Mutations in a Nanobody Designed Against Ribosomal Protein mS41

The target is small ribosomal subunit protein mS41 from Kickxellaceae, possibly a single domain of it: MGQFDNPETFLKTIGRGCEKFAEKFKDWDHLFRVSSAAMKSDMGIGPKQRKWILMWTNKFRLGINPYLIQTSKKHTMKRSERLARAKRRRHD

The starting nanobody, numbered sequentially along its chain, is: DVQLVESGGGLVQPGGSLRLSCAASESIFRGLEMAWYRQGPGEQRELVAVINVNGYTLYADSVKGRFTISRDNAKNMVYLLMSNLRPEDTAVYYCNRISASPWGQGTQVTVSS

Co-folded model of the target and the binder:
């Protein structure tokens, strides 16, 4: 069944480096309520990521679900390990 | 006009279960996400669960594994199945779209021995 465990997982799935800002989002409600202005002034998020985040939260509300693209079975090891490693390496 | 009617609340012992229902008008439901919020005594309203039109779900950490949100698009209904209830789940429960107003009257859930 499709679900996202937390905002970081959602931000990682949509790509474009949005996961770098995951810790700036308090919870799901914050992620879905935040304005572009607040992301800019209060969180220091660049315009590319702000536009992408807003587009995908709106797409999710309309039933369009992002998917994490898996390239091999070795990428399905522990999710937390993959996410931490991807952050350090710059995820593709 | 807002037409959100929550029901199914009640008094239940810890560890018990309840199923909440939400009847939403077609103008609210319209192929969009729906959510459950709750507001405990003296607390701010907090997001509990979200379900989009295609069945993808999000849960607050405090309810993961215990609560299940679902929807019936043909009937404009949203449900919250609550299991293994705890005293801290005591609250008025509301359904709505994310960031929307106004709210319905909610349904009271009280978990106490």
């Amino acid at each position: 069944m499709g679900q996202f465990d937390n905002p970081e997982t959602f931000l990682k799935t949509i790509g474009r480096g949005c996961e770098k800002f995951a810790e700036k989002f308090k919870d799901w409600d914050h992620l879905f309520r935040v304005s572009s202005a607040a992301m800019k002034s209060d969180m220091g998020i660049g315009p590319k990521q702000r536009k992408w985040i807003l587009m995908w939260t709106n797409k999710f509300r309309l039933g369009i679900n992002p998917y994490l693209i898996q390239t091999s079975k070795k990428h399905t090891m522990k999710r937390s390990e993959r996410l931490a490693r991807a952050k350090r390496r710059r995820h593709d | 006009d807002v037409q959100l009617v929550e029901s199914g609340g009640g008094l239940v012992q810890p560890g018990g279960s309840l199923r909440l229902s939400c009847a939403a008008s077609e103008s609210i439901f319209r192929g969009l996400e729906m959510a459950w919020y709750r507001q405990g005594p003296g607390e701010q309203r907090e997001l509990v669960a979200v379900i989009n039109v295609n069945g993808y779900t999000l849960y607050a950490d405090s309810v993961k594994g215990r609560f299940t949100i679902s929807r019936d698009n043909a009937k404009n209904m949203v449900y919250l199945l609550m299991s293994n209830l705890r005293p801290e789940d005591t609250a008025v429960y509301y359904c709505n779209r994310i960031s929307a107003s106004p709210w319905g009257q909610g349904t009271q859930v009280t978990v106490s021995s």

All structures and binding outcomes described here are computational predictions rather than measurements.

The first design carries E33W in the nanobody's CDR1 and is predicted to impair binding severely. In the starting design, E33 lies against target R61, forming a salt bridge and a hydrogen bond between their backbones. Tryptophan is bulky and uncharged, and the variant cannot be placed reliably on the target, plausibly because the charge pairing is gone. The starting design remains the current lead.

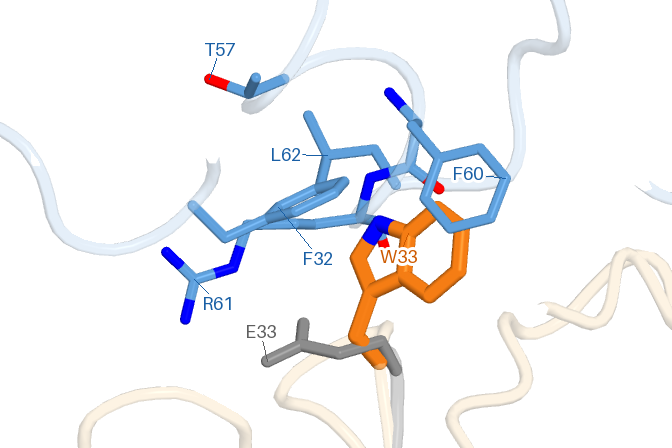
E33W laid onto the earlier pose near target F32, F60 and R61, with the old side chain gray, the new one orange and target residues blue. The close-ups each come from a single predicted structure, whose polar contacts are dashed; the text goes by what most predictions agree on, which may be fewer bonds.

With N52Q+L58F, both in CDR2, predicted binding is essentially unchanged. Q52 keeps the hydrogen bond to the backbone of target F60 but loses the one to N65. L58 sits among the target's aromatic F4, W28, F32 and F60, whereas F58 gives up W28 and F32 and reaches G2 and Y67. The pose shifts, trading some contacts for others, and neither mutation is kept.

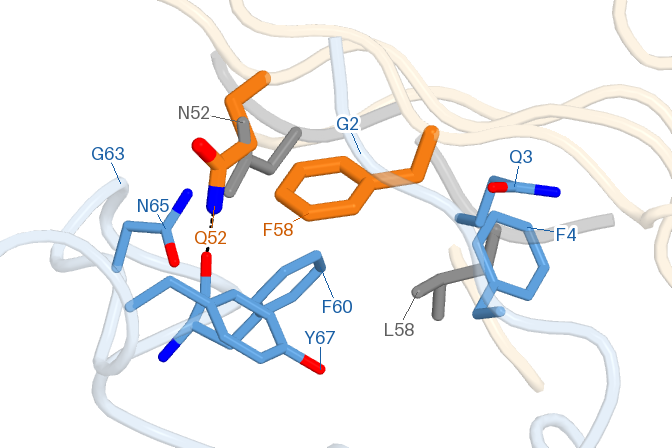
N52Q+L58F with target G2, F4, F60, N65 and Y67.

I98F, in CDR3, also leaves predicted binding about the same. Like isoleucine, phenylalanine rests against target F32 and R61, although the backbone hydrogen bond to R61 disappears. The site appears to accept either hydrophobic side chain without rewarding the larger one, and the lead retains I98.

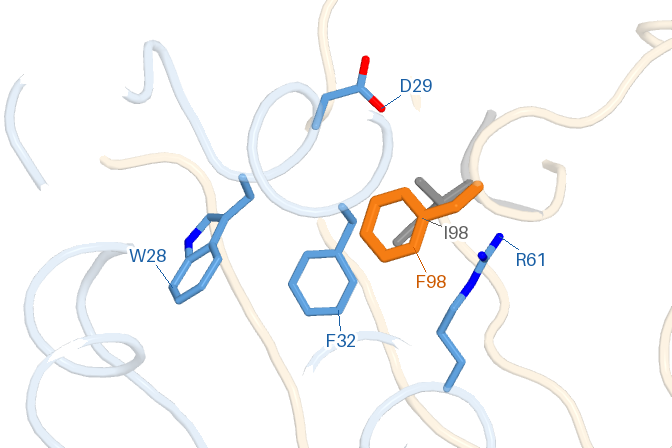
I98F, with the old binder laid onto the new pose, near target F32 and R61.

The combination E33W+Y56T is predicted to weaken binding greatly. In the lead, Y56 of CDR2 covers target G2, F4, F60 and N65, a surface that threonine is probably too short to span. No dependable complex emerges, but E33W has that effect alone, so the design says little about position 56.

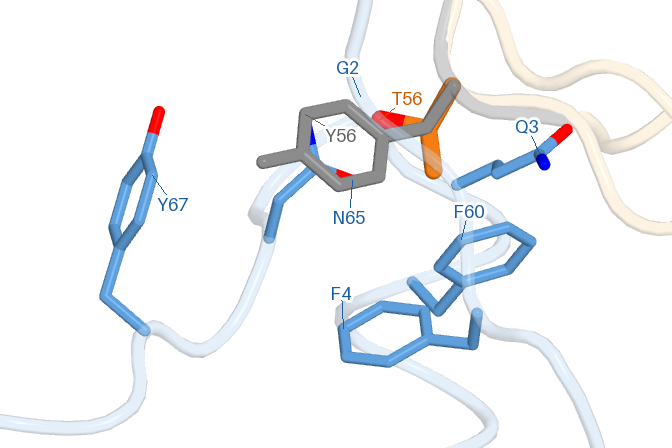
Y56T laid onto the earlier pose near target G2, F4, F60 and N65.

Y59F+S99T makes little difference to predicted binding. In CDR2, Y59 only grazes target Q3 and W28, while F59 settles against Q3 and hydrogen-bonds to W28 through its backbone. In CDR3, both serine and threonine at 99 stay at the fringe, near target R33. Binder I98 gains contact with R33 but loses its backbone bond to R61. These exchanges may cancel, and the lead is unchanged.

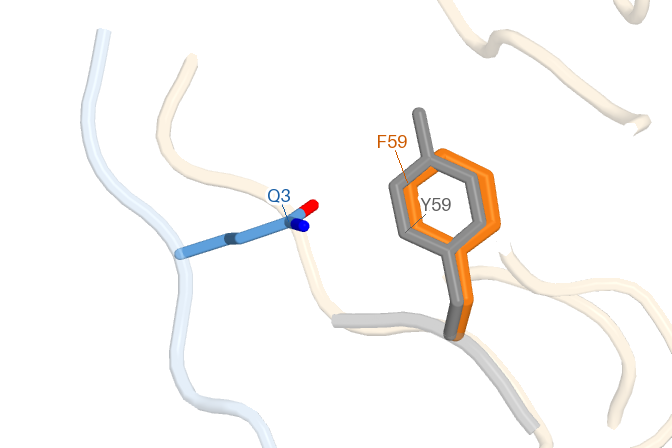
Y59F beside target Q3.

The CDR2 pair Y56M+T57I is predicted to improve binding. Flexible, nonpolar M56 keeps the tyrosine's contacts with target G2, F4, F60 and N65 and adds Q3. I57 gives up the threonine's hydrogen bond to Q3, but its backbone now bonds to that of F4 as well as G2. Closer pairing with the target's N-terminal segment may explain the gain, though it cannot be assigned to either mutation alone. This design becomes the current lead.

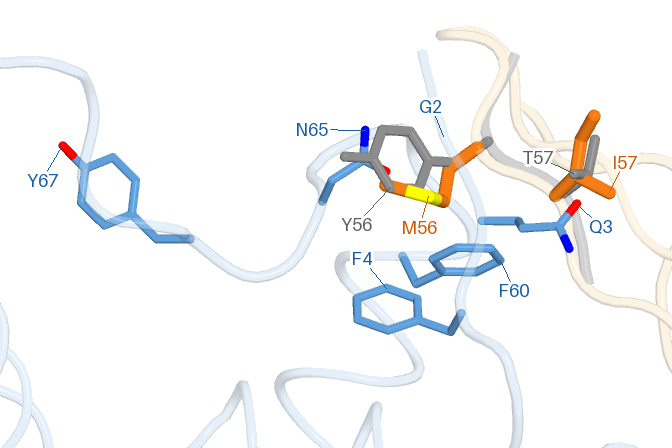
Y56M+T57I with target G2, Q3, F4, F60 and N65.

Predicted binding is much weaker with E33Q, and the model finds no convincing placement for the nanobody. Glutamine has nearly the size and shape of glutamate but cannot form a salt bridge with target R61. This points to the negative charge as an important part of what E33 supplies, and the lead keeps it.

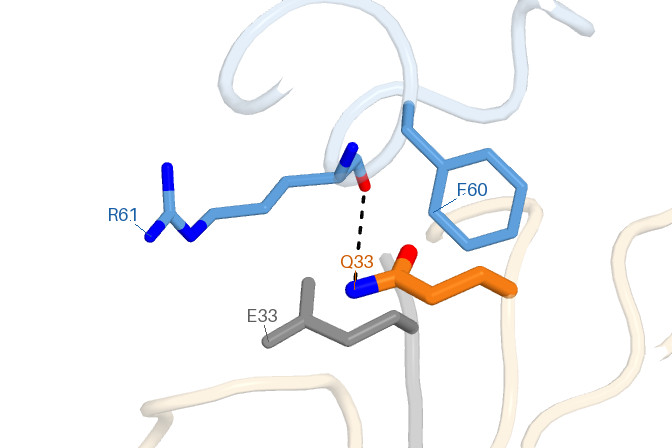
E33Q near target F60 and R61.

Y59N+S99P is predicted to impair binding sharply. In the current lead, Y59 leans on target Q3 and makes a backbone hydrogen bond to W28, while S99 hydrogen-bonds to R33. Asparagine removes the aromatic ring, and proline removes the hydroxyl and constrains the CDR3 backbone. Either could account for the uncertain pose, and both are discarded.

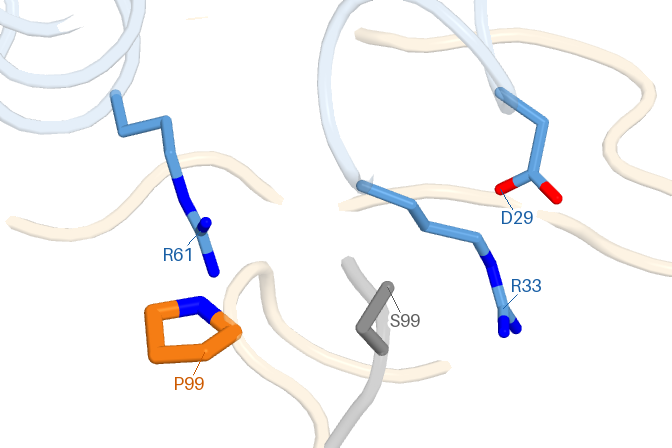
S99P laid onto the earlier pose near target D29, R33 and R61.

The single mutation N52A is predicted to weaken binding greatly. Binder N52 fits against target F60 and G63 and forms hydrogen bonds to the F60 backbone and to N65. Alanine can make no side-chain hydrogen bonds, and the variant has no well-defined binding mode. Since glutamine was tolerated alongside L58F, an amide that reaches the F60 backbone may matter more than the bond to N65.

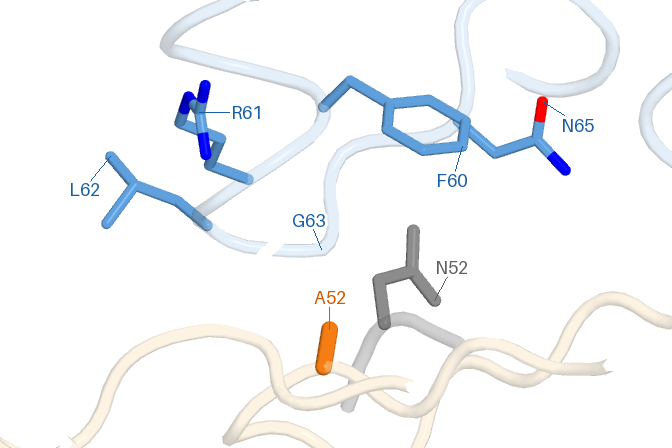
N52A near target F60, G63 and N65.

For G55Y+S99M, predicted binding is weaker than that of the lead. Position 55 in CDR2 only brushes target M1 and G2, whether it is glycine or tyrosine. M99 still touches target R33 but has no hydrogen bond to it, and framework Y37 loses its hydrogen bond to target D29. The added bulk may disturb the fit, but the responsibility of each mutation is unresolved, and neither is adopted.

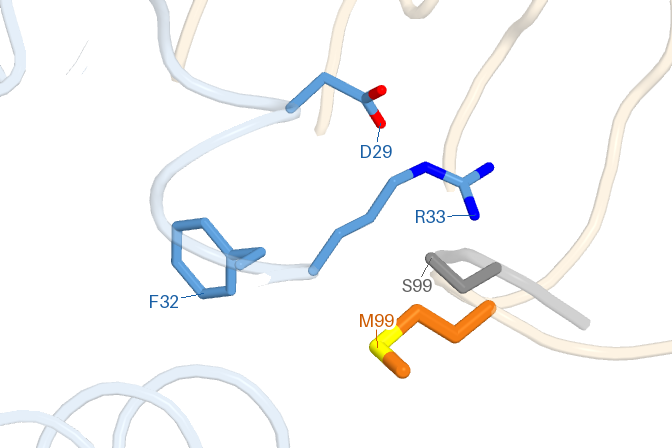
S99M with target D29, F32 and R33.

V50S+R97L is predicted to impair binding heavily. V50 in CDR2 makes only marginal contact with target F60, and R97 in CDR3 lies near the like-charged target R61. Removing that repulsion might seem helpful, yet no reliable complex is obtained. The contacts do not explain this result; one or both residues may support the nanobody's own structure, and both stay.

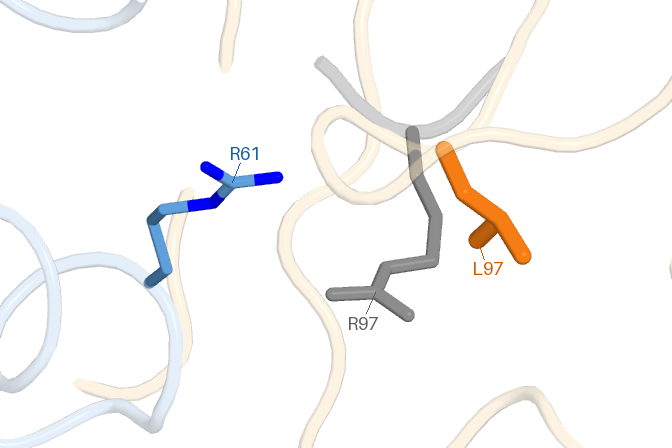
R97L laid onto the earlier pose near target R61.

With N52W+I98S, predicted binding is far weaker and the pose is undetermined. Tryptophan puts a large ring where the N52 amide bonds to target F60 and N65, while serine withdraws the hydrophobic surface that I98 presents to target F32 and R61. The result agrees with a need for an amide at 52, but it does not separate the two mutations.

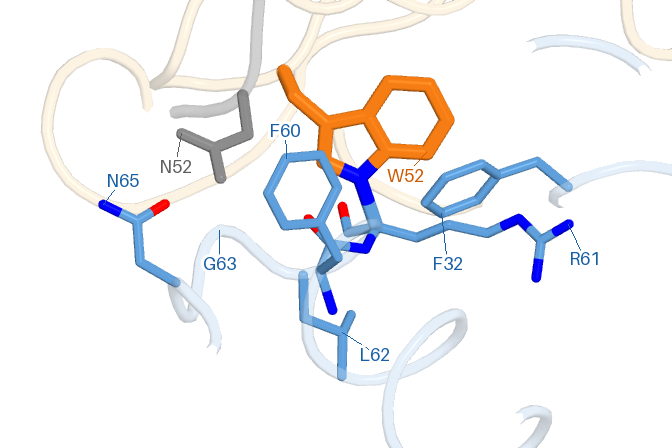
N52W near target F60, G63 and N65.

M56H is predicted to weaken binding considerably. Histidine still meets target F4, F60 and N65 but loses the methionine's contacts with G2 and Q3. The backbone bonds from binder I57 to target G2 and F4 also vanish, as does the bond from framework K64 to the backbone of target D5. The side chain at 56 thus seems to influence how the whole N-terminal segment is held, and methionine is retained.

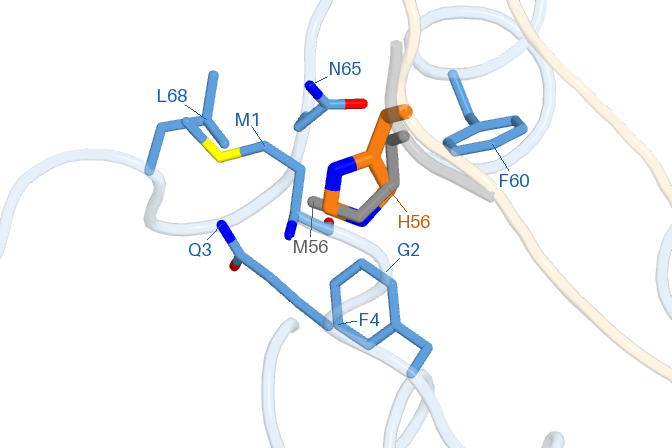
M56H with target G2, Q3, F4, F60 and N65.

V53T+I57R, both in CDR2, is predicted to strengthen binding. T53, like the valine it replaces, is only loosely associated with target L62 and G63. R57 preserves the backbone bonds to target G2 and F4, and its long side chain now lies along M1. That is the visible gain, although a contribution from T53 cannot be excluded. Both mutations enter the current lead.

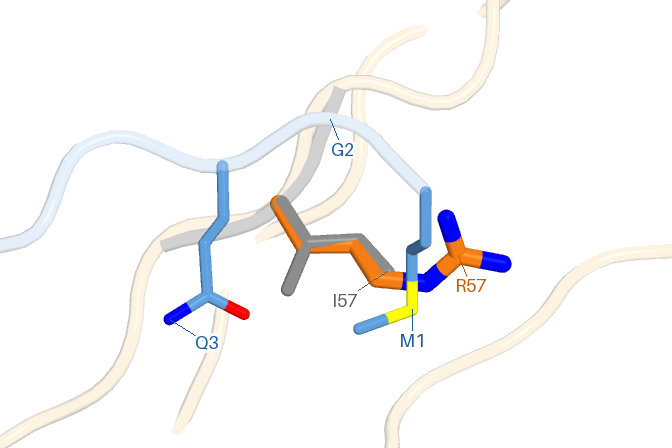
I57R with target M1, G2 and Q3.

E33S is predicted to impair binding. Serine stays against target R61, keeps the backbone pairing and adds hydrogen bonds to the backbones of F60 and R61. The salt bridge is lost, however, along with the bond from binder N52 to F60 and the contact of binder N54 with target G63. A small hydroxyl seems to preserve the pose better than glutamine or tryptophan did in earlier leads, without making up for the charge.

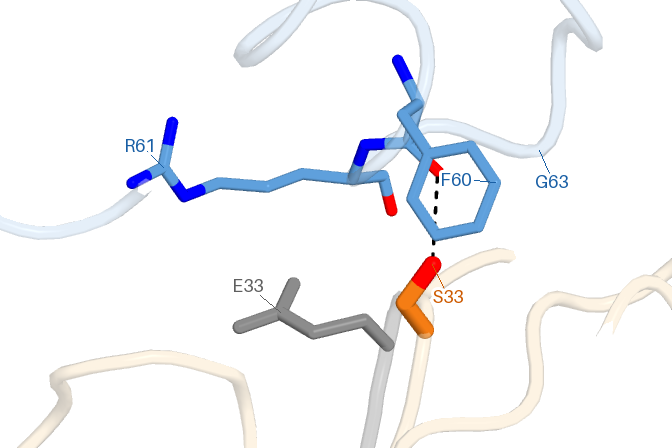
E33S with target F60, R61 and G63.

Predicted binding is much weaker with M56L. Leucine touches the same target residues as methionine, namely G2, Q3, F4, F60 and N65, and binder V50 even gains contact with F60. The contacts therefore do not account for the loss. A branched side chain may fit less comfortably than an unbranched one, and hydrophobicity alone is evidently insufficient. The lead keeps M56.

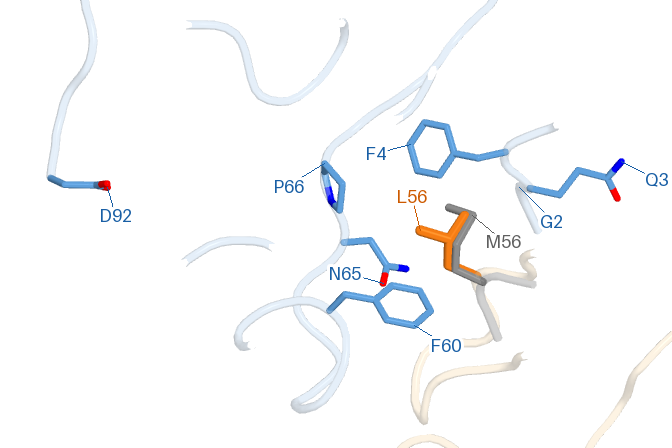
M56L with target G2, Q3, F4, F60 and N65.

The CDR1 pair E33S+M34L is predicted to weaken binding. S33 again hydrogen-bonds to the backbone of target R61 without a salt bridge, and binder I98 loses its backbone bond to the same residue. Neither methionine nor leucine at 34 engages the target consistently. The outcome resembles that of E33S alone, so M34L offers no apparent rescue, and the pair is set aside.

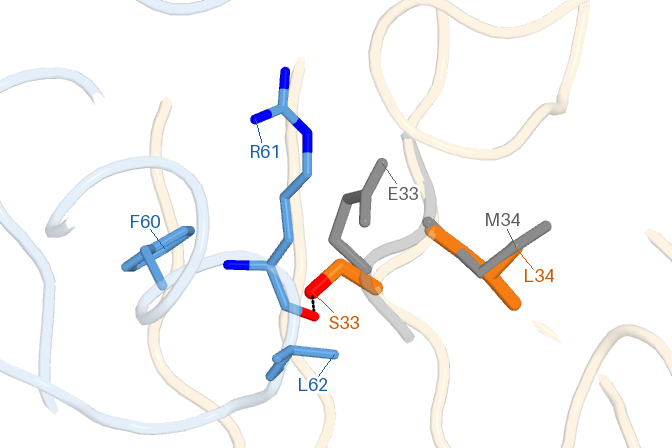
E33S+M34L near target F60, R61 and L62.

S99G is predicted to improve binding. Glycine surrenders the serine's hydrogen bond to target R33 and scarcely contacts it, but neighboring I98 now rests against R33, and framework Y37 moves into close contact with target D29. Removing the side chain may let CDR3 settle more closely, which suggests that the serine's bond was dispensable. This design becomes the current lead.

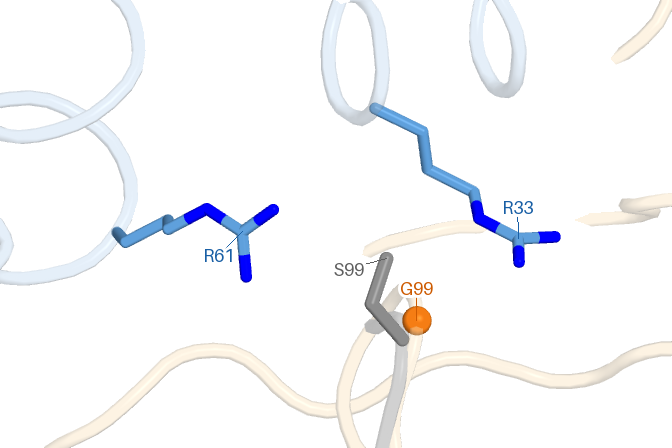
S99G near target R33 and R61.

That lead is the best design overall. It differs from the start by V53T+Y56M+T57R+S99G, its predicted binding is much stronger, and its interface is modelled with confidence. Its sequence is: DVQLVESGGGLVQPGGSLRLSCAASESIFRGLEMAWYRQGPGEQRELVAVINTNGMRLYADSVKGRFTISRDNAKNMVYLLMSNLRPEDTAVYYCNRIGASPWGQGTQVTVSS

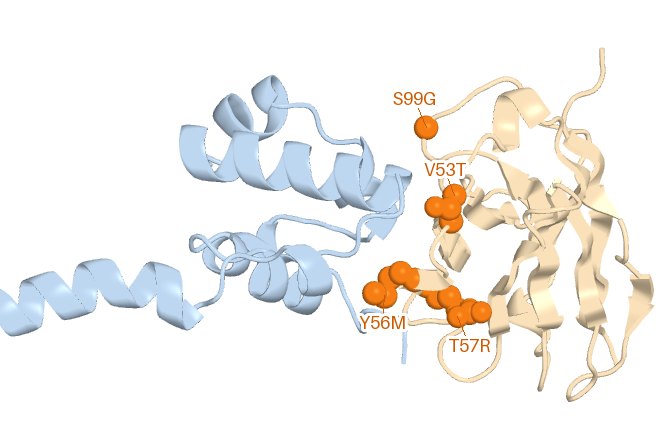
The final complex, with the target pale blue, the nanobody pale orange and the side chains that differ from the start shown as orange spheres.

For this target, the predictions favor a binder that engages both the region around F60 and R61 and the N-terminal segment. They favor glutamate at binder position 33 to pair with target R61, and an amide at 52, asparagine in the final design, to reach the F60 backbone. At 56 they favor methionine, spanning target G2 to F4, F60 and N65. Position 57 contributes backbone bonds to G2 and F4 with either isoleucine or arginine; arginine is preferred in combination with T53, although its contact with M1 does not persist in the final model.

Hydrophobic residues suit binder position 58, among the target's aromatic rings, and position 98, against F32, R33 and R61, but phenylalanine shows no advantage at either. Glycine is favored at 99, and framework Y37, L47 and K64 complete the interface at target W28, D29 and D5. The predictions argue against removing the charge at 33, shortening 52 to alanine, or placing histidine or leucine at 56. Tryptophan at 52, serine at 98, proline or methionine at 99, and the replacements Y59N, G55Y, V50S and R97L also warrant caution, although each was tested only alongside another mutation.